# Side-chain swaps in a nanobody against a Cro/Cl family regulator

The target is a Cro/Cl family transcriptional regulator from Pseudomonadota.

Target sequence: MSNVNQVIDKAVSIVGSKSALANKLNITKQAVHNWYLASKVPAERCLEIEELTNGAVTCEQLRPDLNWSILRSTSDA

Starting nanobody, numbered sequentially along the chain: QVQLQESGGGLVQAGGSLRLSCAASGSISSDVMWTWYRQAPGKQREWVATMGYNGGLHYASSVEGRFTLSRDNAKNTVYLQMNSLKPEDTAVYYCNLDQRRRRYWGQGTQVTVSS

Backbone model:
């Protein structure tokens, strides 16, 4: 099992279910399932998931291969 | 309309314990997400712990095994039990509640852990 799939599981658990996550993102449940199969979340979905999970799941955890530092350069309050 | 109030912060020696409270007032549903954050001086705000919408508990790796979330639904309050505290846990701790995709913040409570 890949580390990314464990991170997706965390997001699913926080939001409630794969169906709930798909609904909140306005995508299909199959799209969420495809992330597991690929062990990869599209870059455009990472910020949405971070916001949906109130920061519990981060873009860096979902896509550690990408540079997210510009999102972190300002202080959020 | 919801208001949040954190309490329970203070000064404690390393190895000690504190219990933070986050009390919500106003119209609170049973289907909410509670989150604790912390922010140390000169650092970005850090996620600490979340109680998800279905009640699932999730912790940052830096606090897992030491911090425990719980709630008292009768009081609309969540607690963060912080054990085995370290100087690096020193921060202002903020509570956040998400209800019907609206998020409410408390004003924070200071936790200071001396060596």
């Amino acid at each position: 099992m890949s580390n990314v799939n464990q991170v997706i599981d965390k997001a699913v658990s926080i939001v409630g279910s794969k169906s709930a996550l798909a609904n909140k993102l306005n995508i299909t449940k199959q799209a969420v399932h495809n992330w597991y199969l690929a062990s990869k979340v599209p870059a455009e979905r990472c910020l949405e998931i971070e916001e949906l999970t109130n920061g519990a799941v981060t873009c860096e955890q979902l896509r550690p291969d990408l540079n997210w530092s510009i999102l972190r350069s300002t202080s959020d309050a | 309309q919801v208001q949040l109030q954190e309490s329970g912060g203070g000064l404690v020696q390393a190895g000690g314990s504190l219990r933070l409270s986050c009390a919500a007032s106003g119209s609170i549903s049973s289907d909410v997400m509670w989150t604790w954050y912390r922010q140390a001086p000169g650092k970005q705000r850090e996620w600490v712990a979340t109680m998800g919408y279905n009640g699932g508990l999730h912790y940052a790796s830096s606090v897992e095994g030491r911090f425990t979330l719980s709630r008292d639904n009768a009081k609309n309050t969540v607690y963060l039990q912080m054990n085995s505290l370290k100087p690096e846990d020193t921060a202002v701790y903020y509570c956040n509640l998400d209800q019907r995709r609206r998020r409410y913040w408390g004003q924070g409570t200071q936790v200071t852990v001396s060596s």

All structures are computed, and every verdict on whether a swap strengthens, weakens or maintains binding is a prediction, not a measurement.

## CDR1, CDR3 and the target's E51–N54 segment

The first mutant combines T35M in CDR1 with Y59P in CDR2, and ranks far lower than the starting design, which remains the template. Binder T35 hydrogen-bonds to N54 in a target loop, while binder Y59 has no stable contact. The mutant cannot be placed reliably on the target. Methionine removes a hydroxyl and proline may strain the backbone, but their effects cannot be separated.

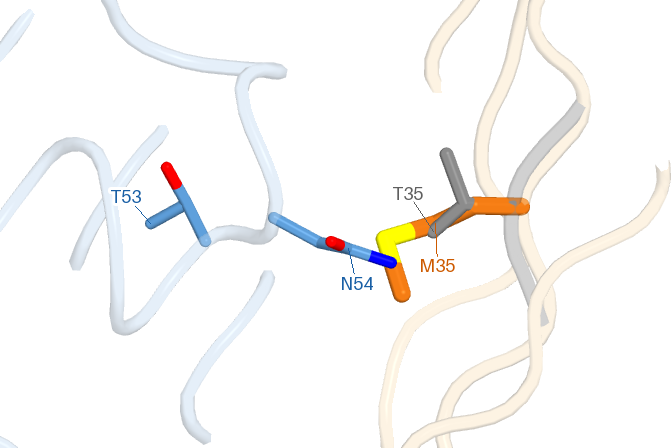
T35M laid onto the starting design's pose near target T53 and N54, with the old side chain gray, the new one orange and target residues blue. In every panel, a dashed line is a polar contact in that particular model; the text goes by what most predictions agree on, which may be fewer bonds.

T35V alone gives a large predicted loss, and its binding mode is uncertain. Valine has nearly the shape of threonine, with a methyl in place of the hydroxyl. This suggests that the hydrogen bond to target N54 matters, and that filling the space is not enough.

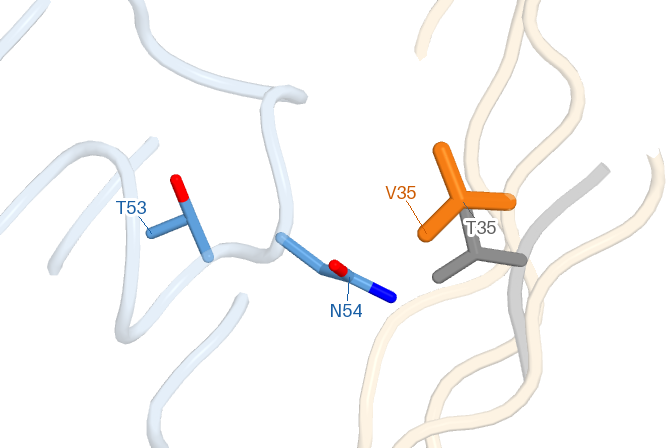
T35V with target T53 and N54.

With D98R in CDR3, the predicted effect is strongly positive. The aspartate has no lasting contact, whereas the arginine forms a salt bridge with target E51, hydrogen-bonds to the E51 backbone and to N54, and rests against L52. Binder R103 also gains a salt bridge to E51, although it stops packing against target N54, and framework Y37 loses its bond to that asparagine's side chain. A long, positive hydrogen-bond donor probably suits this acidic helix end much better than a short acid. This mutant becomes the template.

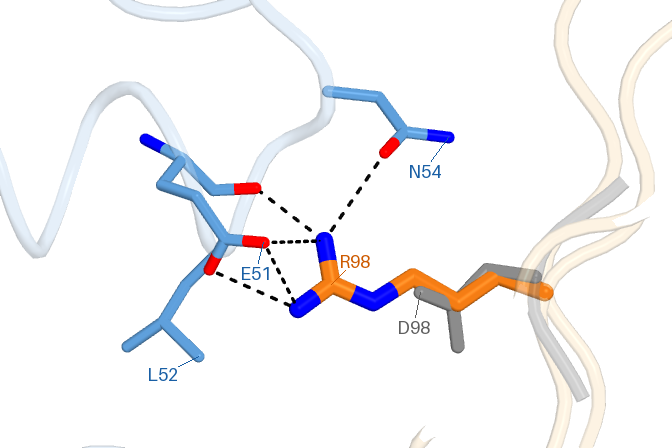
D98R with target E51, L52 and N54.

## The CDR loops around target S13–G16 and E51–N54

The CDR2 swap Y53E ranks lower than the template. Binder Y53 makes a backbone-to-backbone hydrogen bond with target I14 and lies against V15. Glutamate keeps the backbone bond and adds a salt bridge to target K24, but gives up the V15 contact. Binder R98 also loses its salt bridge to target E51 and its bond to target N54. The new charge pair apparently does not repay these losses.

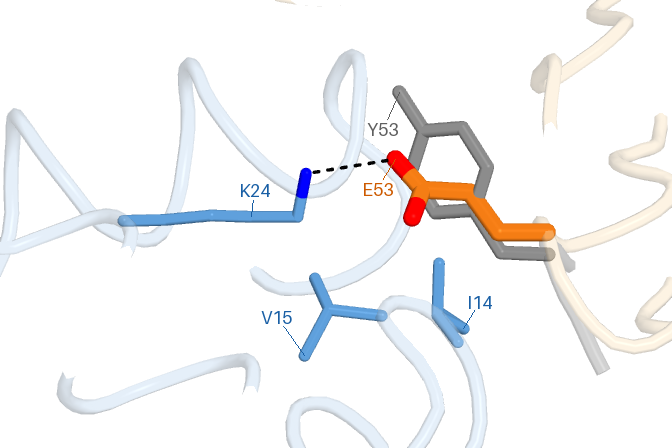
Y53E with target I14, V15 and K24.

Pairing M33L in CDR1 with N54S in the binder's CDR2 produces a large predicted loss. Leucine keeps methionine's contact with target N54 and adds T53. Binder N54 bonds to the target's S13 backbone and lies against G16, while the shorter serine only grazes V15 and G16.

Contacts also shift elsewhere, including a new salt bridge from binder D31 to target K24 and a bond from binder Y53 to the target's L52 backbone. Binder W47 and H58 lose packing against target G55 and K10, respectively, and R98 loses its bond to target N54. This mutant alone cannot assign the loss to either swap.

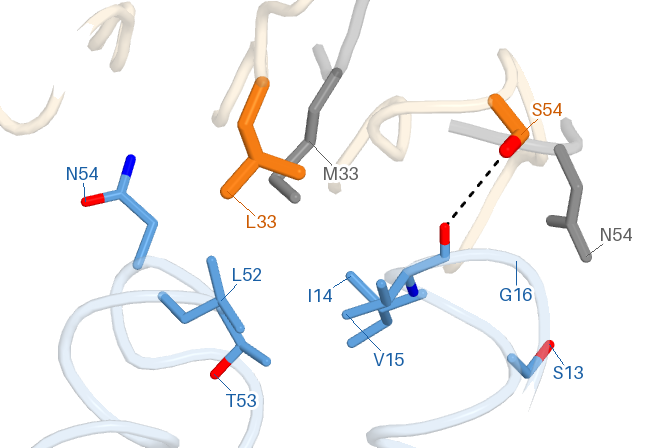
M33L and N54S with target S13–G16 and L52–N54.

For Y53A, the predicted effect is strongly negative, and no dependable complex emerges. Alanine could in principle keep the backbone bond to target I14, but it lacks the ring that covers V15. The side chain may therefore help hold that bond in place.

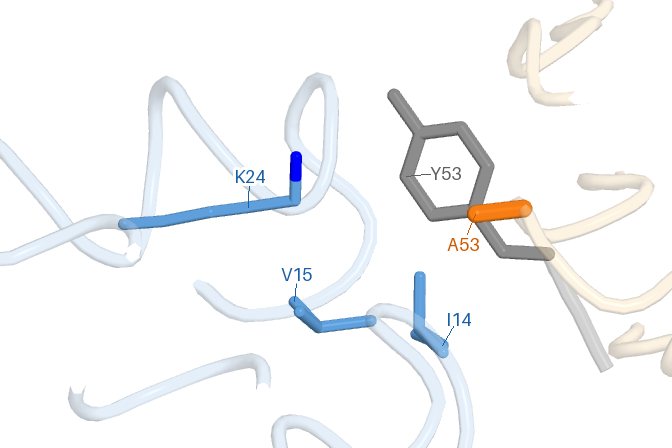
Y53A with target I14, V15 and K24.

R103Q in CDR3 ranks lower. The template's arginine forms a salt bridge with target E51 and bonds to its backbone, while glutamine only brushes target N54. Losing these interactions is a plausible cost for this swap, though it does not show that the position requires a positive charge.

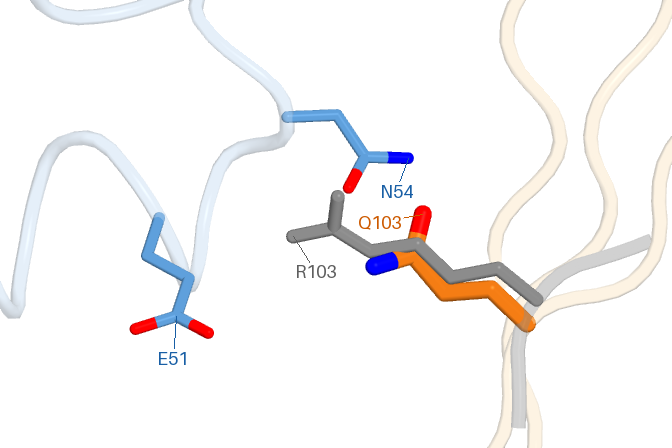
R103Q with target E51 and N54.

A large predicted loss follows Y53D, whose position on the target is unresolved. Aspartate carries the same charge as glutamate but is shorter. It may be unable either to cover target V15, as tyrosine does, or to reach K24, as glutamate does.

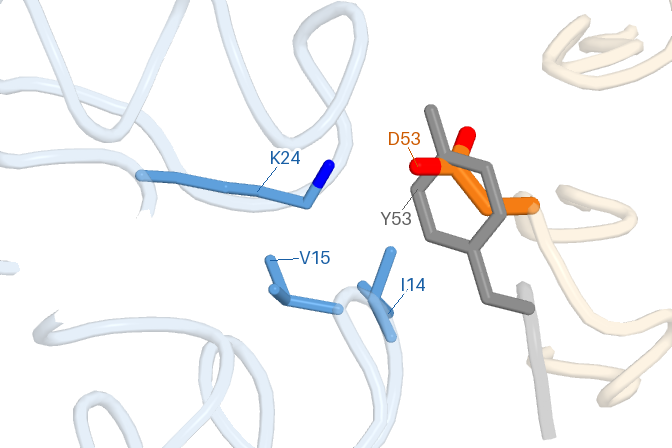
Y53D with target I14, V15 and K24.

The double mutant M33H and R103H ranks far lower. It replaces the flexible methionine against target N54, and the arginine paired with target E51, with polar rings. The model offers no trustworthy arrangement of the complex, so the contacts cannot show which histidine is responsible.

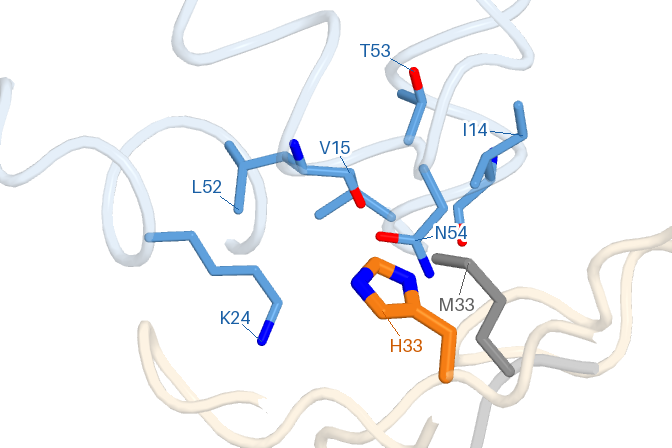
M33H with target I14, V15, K24 and L52–N54.

T35V together with R103D has a strongly negative predicted effect, again without a settled binding mode. The mutant removes the hydroxyl that bonds to target N54 and puts an acid where arginine paired with target E51. Charge repulsion is possible, but T35V alone already causes a large loss, so little can be concluded about R103D.

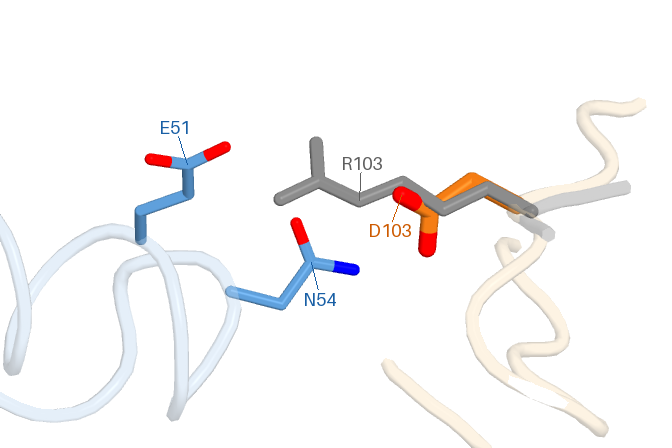
R103D with target E51 and N54.

On its own, M33L gives a predicted loss. Leucine touches target T53 as well as N54, but binder N54 loses its bond to the target's S13 backbone and binder R98 loses its bond to target N54. The branched side chain may fit less easily than methionine and displace its neighbors. The drop is smaller than with N54S included, suggesting that the serine adds a cost in that pairing.

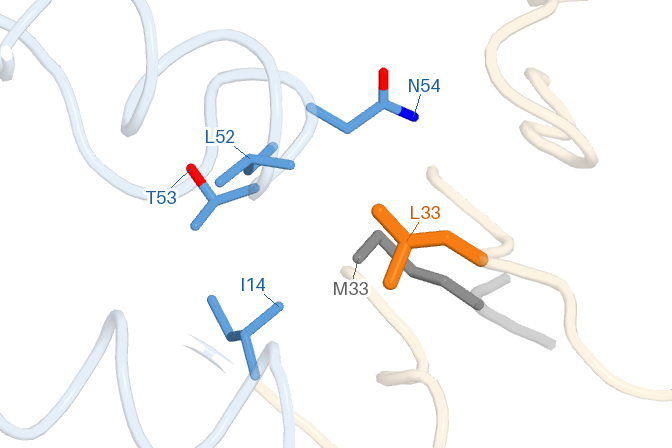
M33L with target I14, L52, T53 and N54.

The mutant carrying V32T in CDR1 and R103H ranks higher. Neither valine nor threonine at binder position 32 makes a stable contact with the target. Histidine gives up arginine's salt bridge and backbone bond to target E51, and only skims E51 and N54. Binder N54 also loses its bond to the target's S13 backbone.

The contacts do not explain the gain, and neither swap can be credited alone. The result does show that R103 is replaceable in this setting, and it points toward M33H as the likelier problem in the earlier histidine pair. Both V32T and R103H enter the template.

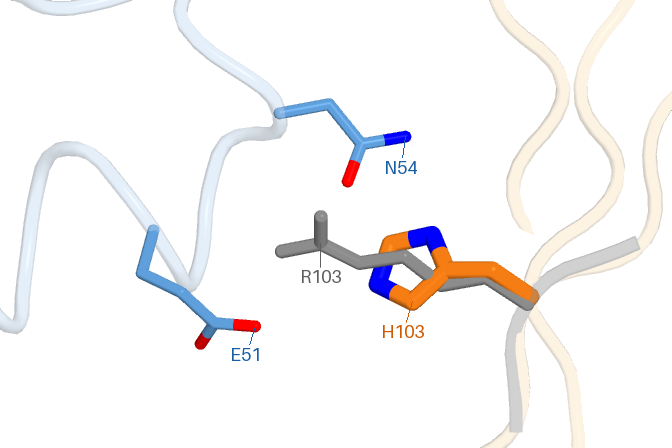
R103H with target E51 and N54.

## Binder positions 100 and 56

With R100D in CDR3, the predicted effect is neutral and the template is unchanged. Neither side chain has a persistent target contact, which probably explains why reversing the charge matters so little here.

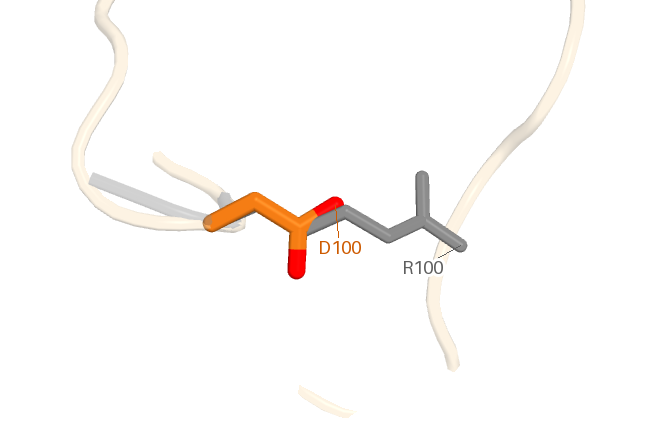
R100D, with no target residue close enough to be drawn.

G56D in CDR2 brings a predicted gain. Glycine only grazes target S13, a helix residue, while aspartate hydrogen-bonds to it. A short carboxylate is a good acceptor for a serine hydroxyl, and the added bond is the likely source of the improvement. The swap is carried forward.

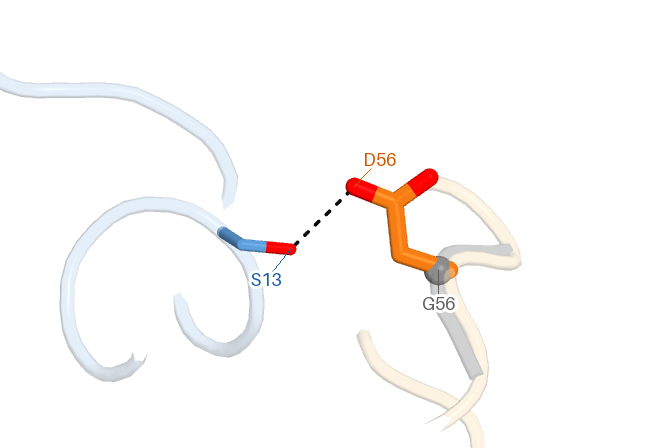
G56D with target S13.

## Contacts at target S13–V15 and E51–N54

Y53W ranks lower than the updated template. Tryptophan preserves both the backbone bond to target I14 and the contact with V15. However, binder R98 no longer lies against target L52 or bonds to its backbone. The larger ring may shift the fit enough to loosen CDR3, so aromatic character alone seems insufficient.

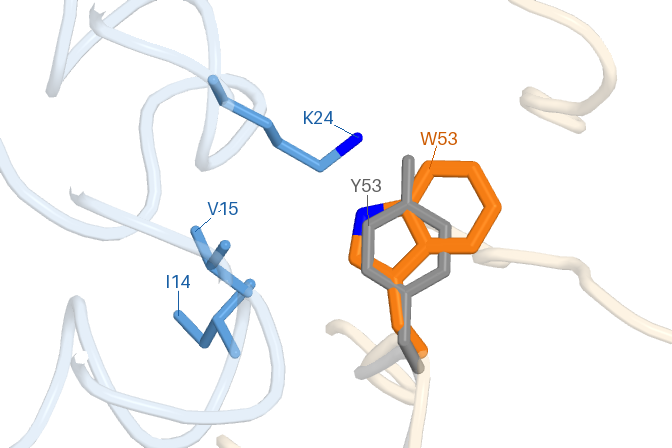
Y53W with target I14, V15 and K24.

Combining D56N with R98G leads to a large predicted loss. Asparagine keeps the bond to target S13 and adds one to its backbone, and binder W47 gains contact with target K10. Glycine, by contrast, forfeits arginine's salt bridge to target E51, its bonds to the E51 and L52 backbones and to N54, and its packing against L52. Only a faint contact with target N54 remains. R98G is the likelier cause, in line with the gain from D98R, but neither swap is tested alone.

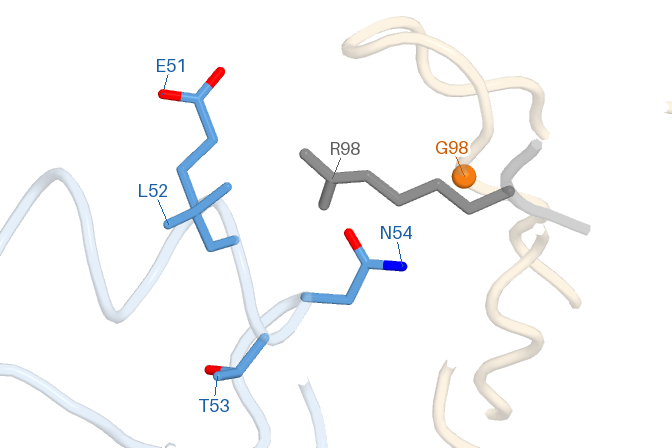
R98G with target E51, L52, T53 and N54.

The predicted effect of T35Q is strongly negative, and the mutant has no well-defined placement. The template's threonine both bonds to target N54 and sits against it. Glutamine can also form hydrogen bonds, but is probably too long for this spot. Together with T35V, this suggests that the position needs both small size and a polar group.

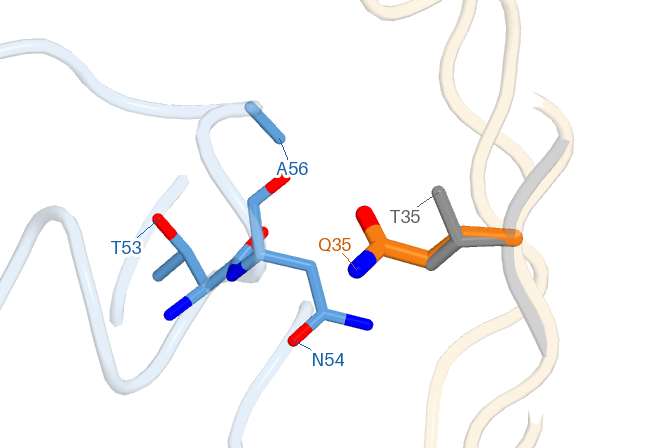
T35Q laid onto the template's pose near target T53, N54 and A56.

## The resulting complex

The best design carries V32T, G56D, D98R and R103H. It ranks far higher than the starting nanobody, and its interface is predicted with confidence.

Best design: QVQLQESGGGLVQAGGSLRLSCAASGSISSDTMWTWYRQAPGKQREWVATMGYNGDLHYASSVEGRFTLSRDNAKNTVYLQMNSLKPEDTAVYYCNLRQRRRHYWGQGTQVTVSS

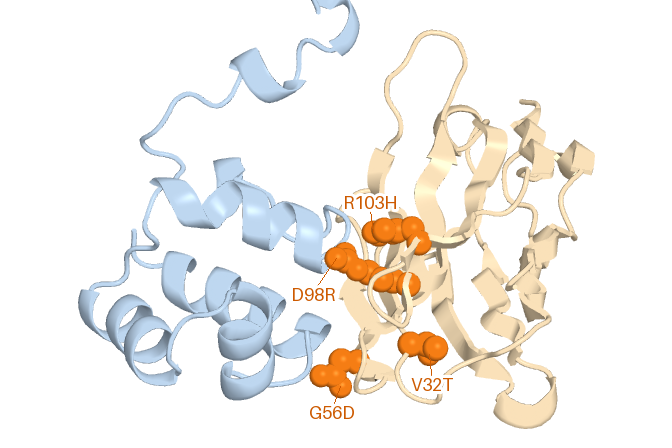
The whole complex, with the target pale blue, the binder pale orange and side chains that differ from the start shown as orange spheres.

## What the target wants from a binder

The predictions favor a binder that surrounds target N54 with hydrogen-bonding partners, here T35, Y37, N96 and R98. Binder position 35 does best as the small, hydroxyl-bearing threonine. Position 98 favors arginine, which links the charge of target E51, the nearby backbone and the side chain of L52. Flexible methionine is preferred at binder position 33, against target I14, T53 and N54, while framework W47 covers target G55 and A56.

At the target's S13–V15 patch, the predictions favor tyrosine at binder position 53, pairing its backbone with I14 and covering V15. They also favor a short hydrogen-bond acceptor at position 56, where aspartate joins binder H58 in engaging target S13. Binder T32 and H103 are favored as a pair, for reasons the contacts do not reveal, and position 100 tolerates either charge.

The changes to avoid are a nonpolar or longer side chain at binder position 35, a small, acidic or bulkier one at 53, leucine at 33, glutamine in place of R103, and removal of R98. A new contact does not by itself predict stronger binding, since several mutants that gain one also loosen R98 and rank lower.